# Nanobody substitutions against a DUF4806 domain-containing protein

The target was a DUF4806 domain-containing protein from Phoxinus phoxinus.

Target sequence, possibly a single domain: MDGSFLPLRDAEALLALDRDIKTKPEKRKDLVLTLGLAGGVTLKDTVWRVMKMLLQNDLACKMNWTGLHGKTSFQGLELKNVVAEAIQRNPGCRESTNQEVEHWLRRWLYLAGDREGGRRRRSTVLHHQPHTNT

Starting nanobody, numbered sequentially rather than by an antibody scheme: EVQLVESGGGLVQAGGSLRLSCAASGSVSSIYSMGWYRQAPGKQRVVVASIFSDGTIYYSNSVKGRFTISRDNAKNTVYLQMNSLKPEDTAVYYCWLLRGNGSLYWGQGTQVTVSS

All structures and binding outcomes here were predicted, and none was checked by experiment.

## 1. L104P

Binder L104, in CDR3, packed against target L33, T34 and L37 and shared a backbone hydrogen bond with target M1. With L104P, predicted affinity fell sharply. No reliable pose emerged, and the starting design remained the template. Proline lacks an amide hydrogen and restricts the backbone, so it may have disturbed both bonding and packing.

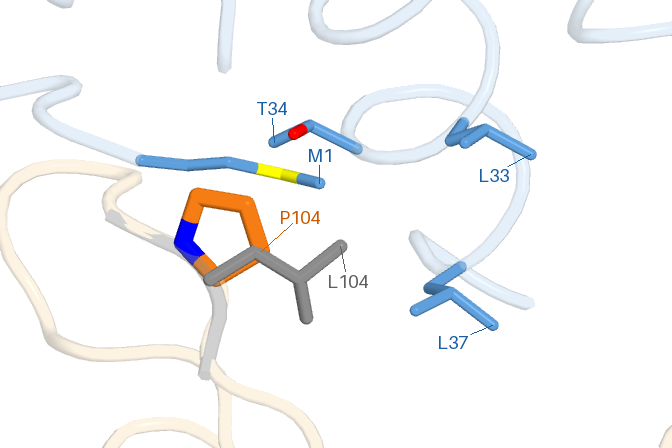
L104P laid onto the template's pose, with the old side chain gray, the new one orange, and target M1, L33, T34 and L37 blue. Only one of the repeated predictions is pictured each time, with dashes for its possible hydrogen bonds; the text goes by what most predictions agree on, which may be fewer bonds.

## 2. Y32A and N101I

Binder Y32, in CDR1, hydrogen-bonded to the backbone of target A38 and lay against A38 and M53. Binder N101, in CDR3, grazed target G3, S4 and L6. As a result of Y32A and N101I, much predicted affinity was lost. The mutant could not be placed confidently. Alanine cannot make tyrosine's hydrogen bond, but either substitution could have been responsible.

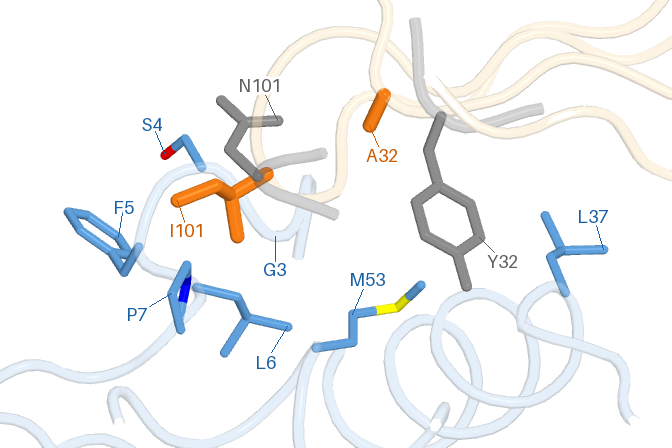
Y32A and N101I with target G3, S4, L6, L37 and M53.

## 3. L98R and S103N

In the binder's CDR3, L98 rested on target L37 and M53, and S103 hydrogen-bonded to the backbone of target G3. Computationally, the mutant carrying L98R and S103N bound far less favorably than the template. Its pose was uncertain. Placing a charge against two hydrophobic side chains was a plausible cause, although L98R was not tested alone.

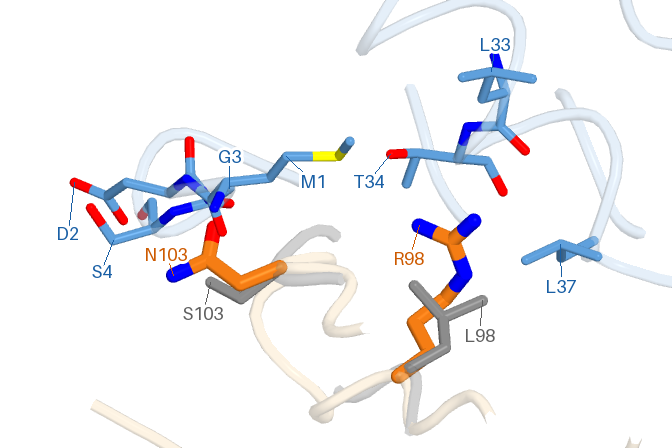
L98R and S103N laid onto the template's pose, near target M1, G3, L33 and L37.

## 4. F52W and L104M

Binder F52, in CDR2, covered target A38 and G39, while binder L104 sat against target L33, T34 and L37. The model suggested that F52W and L104M left affinity much lower than before. No dependable complex was obtained. Tryptophan's bulk or methionine's flexibility may have spoiled a close fit.

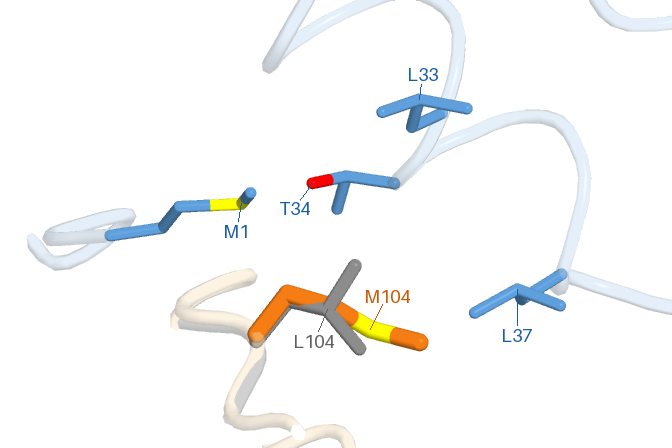
L104M laid onto the template's pose, beside target M1, L33, T34 and L37.

## 5. F52Q and L104V

F52Q replaced the binder's ring over target A38 and G39, and L104V shortened its side chain facing target L33, T34 and L37. Applied to the template, the pair strongly disfavored predicted binding. There was no trustworthy pose to inspect. Both substitutions reduced nonpolar surface, which may have weakened packing at either site.

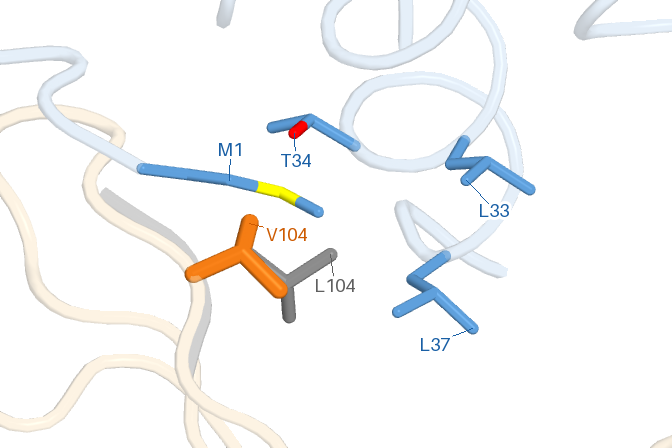
L104V laid onto the template's pose, beside target M1, L33, T34 and L37.

## 6. F52Y and G100F

Binder F52 lay over target A38 and G39, and binder G100, in CDR3, only brushed target M53. When the binder carried F52Y and G100F, its predicted affinity held about steady, so the template was kept. Y52 preserved the packing, and F100 remained at the fringe of target M53. Tyrosine probably offered much the same flat face as phenylalanine.

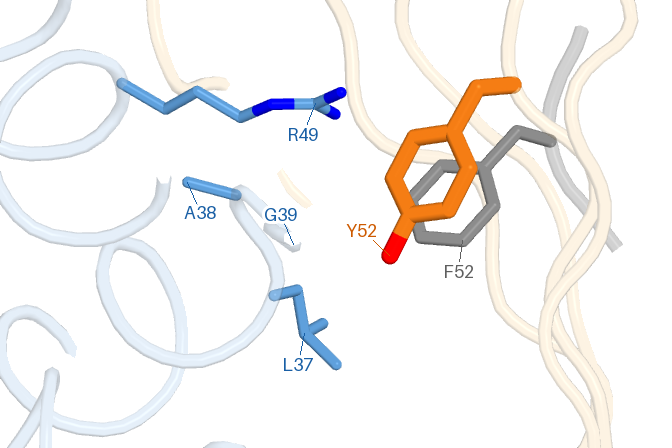
F52Y with target L37, A38, G39 and R49.

## 7. Y32F and L104F

Binder Y32 bonded to the backbone of target A38 and contacted M53, while binder L104 packed against the target helix bearing L33, T34 and L37. Y32F with L104F brought a large loss of predicted affinity. The binding position was unresolved. Removal of the hydrogen-bonding hydroxyl, crowding by the new ring at 104, or both could account for this.

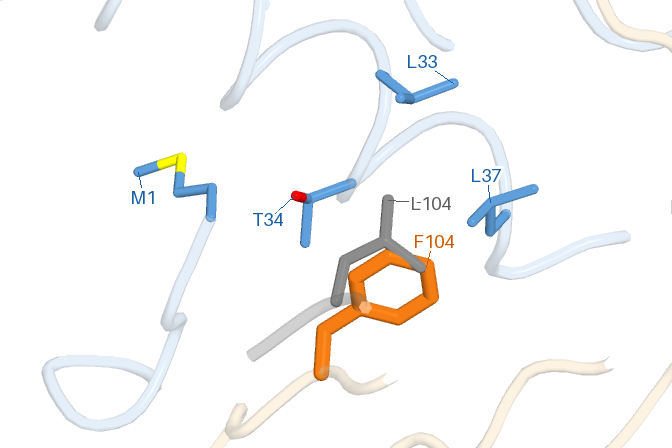
L104F with target M1, L33, T34 and L37.

## 8. Y58V and G100F

Binder Y58, in CDR2, made only glancing contact with target V41, as binder G100 did with target M53. Computationally, the mutant carrying Y58V and G100F bound more favorably than the template, and it became the new template. V58 lightly touched target G40 and V41, and F100 still only skimmed target M53, so the contacts explained little. The neutral result of mutant 6, which also carried G100F, pointed toward Y58V, but neither substitution was isolated.

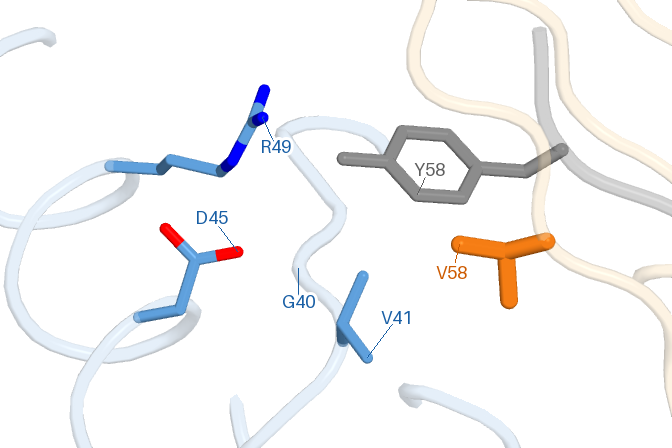
Y58V with target G40, V41, D45 and R49.

## 9. Y59F

Binder Y59, in CDR2, scarcely reached target P91. The model suggested that Y59F left affinity about where it was, and the substitution was not retained. F59 was equally peripheral, so the hydroxyl probably contributed little. Binder S103 lost its hydrogen bond to target G3 without evident cost.

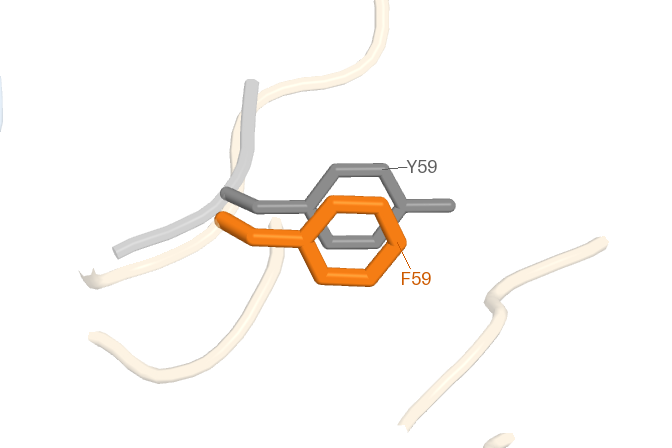
Y59F, with no target residue close enough to draw.

## 10. Y32Q

In the template, binder Y32 packed against target A38 and M53 and hydrogen-bonded to target R49 and the A38 backbone. Y32Q favored predicted binding, and this mutant became the template. Q32 kept the packing and the A38 bond, though not the bond to R49. Elsewhere, binder S33 gained a hydrogen bond to the backbone of target L37, and binder F52 and V58 gained packing against target R49 and V41, respectively. Binder S103 lost its bond to target G3. The slimmer glutamine may have let CDR1 and CDR2 settle closer while still donating a hydrogen bond.

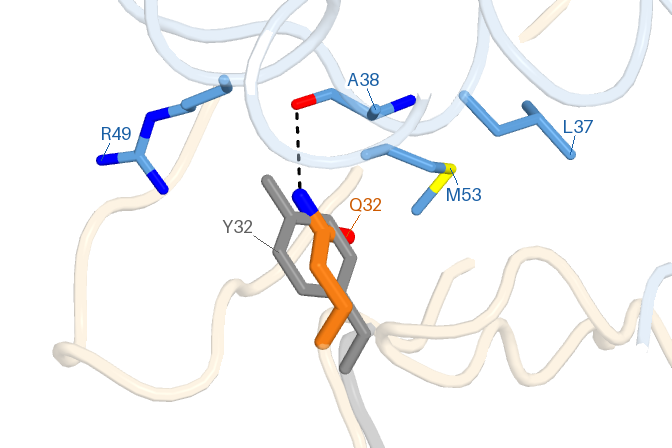
Y32Q with target L37, A38, R49 and M53.

## 11. N101L

Binder N101 lay at the edge of the interface, just reaching target G3, S4 and L6. With N101L, expected affinity fell steeply. No convincing pose was found, and the sparse original contacts did not explain the loss. Asparagine may have supported the shape of CDR3.

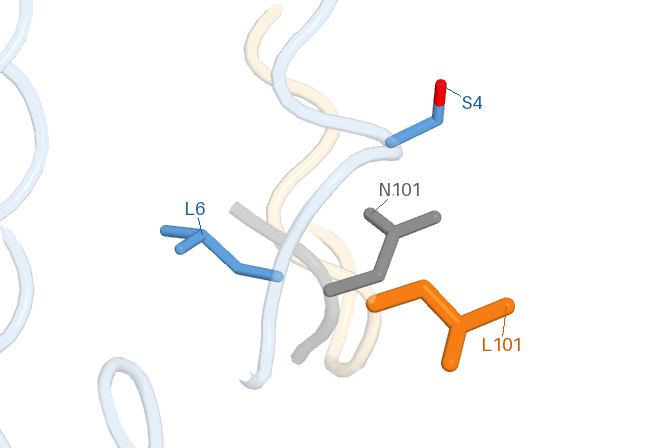
N101L laid onto the template's pose, near target S4 and L6.

## 12. Q32I and V58S

Binder Q32 bonded to the backbone of target A38 and packed against A38 and M53, while binder V58 now nestled against target G40, V41 and P91. As a result of Q32I and V58S, a great deal of predicted affinity was lost. I32 only grazed target A38, and S58 only grazed target P91. Packing also disappeared between binder F52 and target R49, and between binder L98 and target A38. Losing a hydrogen bond and a hydrophobic contact together probably loosened the wider interface.

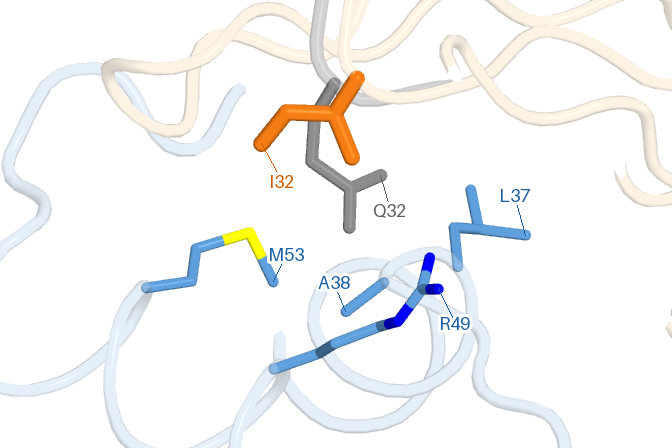
Q32I with target L37, A38, R49 and M53.

## 13. S33K and V58Y

Binder S33 hydrogen-bonded to the backbone of target L37, and binder V58 contacted target G40, V41 and P91. Computationally, the mutant carrying S33K and V58Y bound much less favorably than the template. It had no reliable placement. Both new side chains were larger, and either may have been too big for its site.

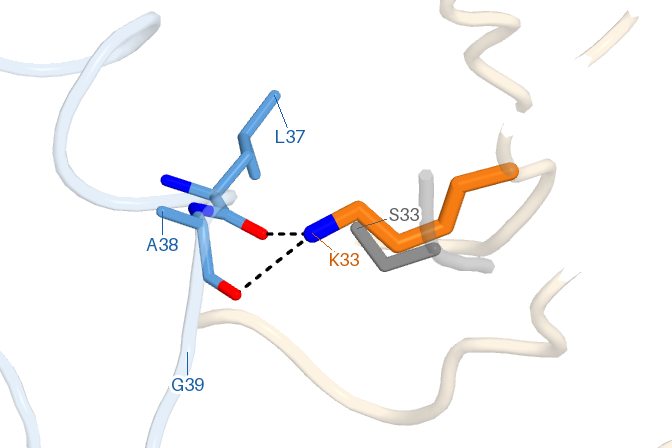
S33K with target L37, A38 and G39.

## 14. L104G

Binder L104 now packed against target M1, L33 and L37, alongside its backbone bond to M1. The model suggested that L104G left affinity lower than before, so the template stood. G104 kept the backbone bond but lost the packing, implying that the leucine side chain itself mattered. New packing of binder S60 against target P91 and a restored bond from binder S103 to target G3 did not compensate.

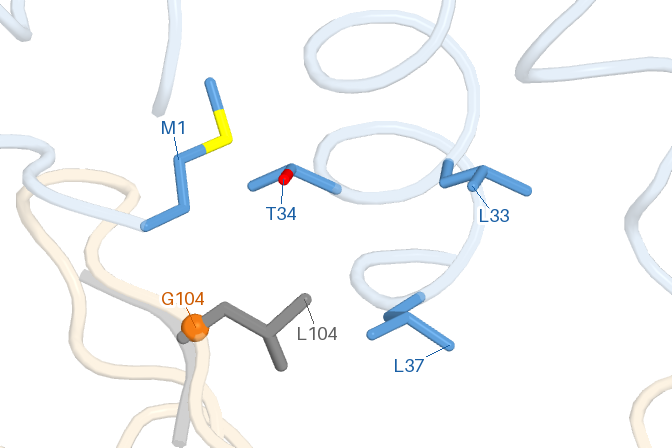
L104G with target M1, L33, T34 and L37.

## 15. F100G and N101S

Binder F100 made marginal contact with target M53, as binder N101 did with target G3, S4 and L6. Applied to the template, F100G and N101S strongly disfavored modelled binding. The pose shifted: the G100 backbone bonded to target K52, which S101 also brushed. Binder Q32 moved from target A38 and M53 to R49, with which binder F52 lost its packing. Binder V47 and W106 met target L33 and D2, respectively. A more flexible CDR3 may have allowed the rearrangement, though the two substitutions' effects could not be separated.

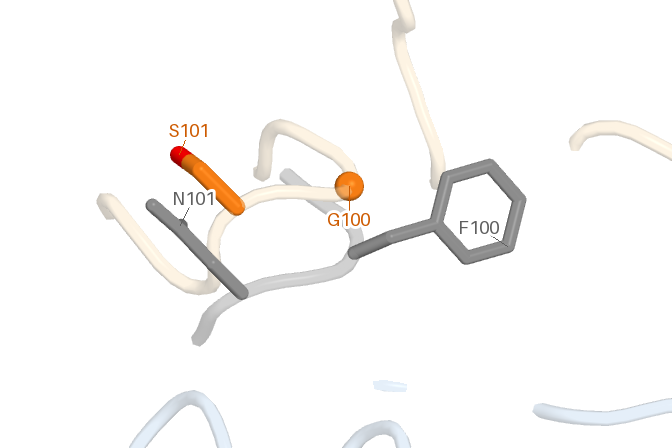
F100G and N101S, with the old binder laid onto the new pose and no target residue close enough to draw.

## The final design

The best design was mutant 10, carrying Y32Q, Y58V and G100F. It was predicted to bind far better than the starting nanobody, with a confidently modelled interface.

Final sequence: EVQLVESGGGLVQAGGSLRLSCAASGSVSSIQSMGWYRQAPGKQRVVVASIFSDGTIVYSNSVKGRFTISRDNAKNTVYLQMNSLKPEDTAVYYCWLLRFNGSLYWGQGTQVTVSS

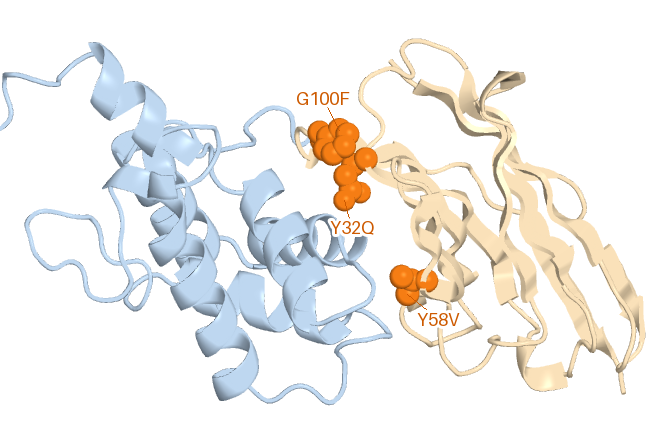
The final complex, with the target pale blue, the binder pale orange, and side chains that differ from the start as orange spheres.

## What the target wanted from a binder

The predictions favored hydrophobic cover for target L33, L37, A38 and M53, supplied by binder W96, L98 and L104. Around it, they favored hydrogen bonds to the target backbone: from glutamine at binder position 32 to A38, from serine at 33 to L37, and from the main chain at 104 to M1.

In CDR2, they favored a single aromatic ring at 52 over target A38 and G39, and a compact nonpolar residue at 58 against target G40, V41 and P91. Target R49 formed a salt bridge with binder D54 and a hydrogen bond with binder T56, although these two positions, like W96, were never varied.

The clearest things to avoid were removing the binder's L104 side chain and putting leucine at 101. Every mutant altered at either position fared worse, even though N101 hardly touched the target. On the weaker evidence of paired substitutions, the predictions also disfavored nonpolar residues at binder position 32, long charged ones at 33 or 98, tryptophan or glutamine at 52, and serine or tyrosine at 58.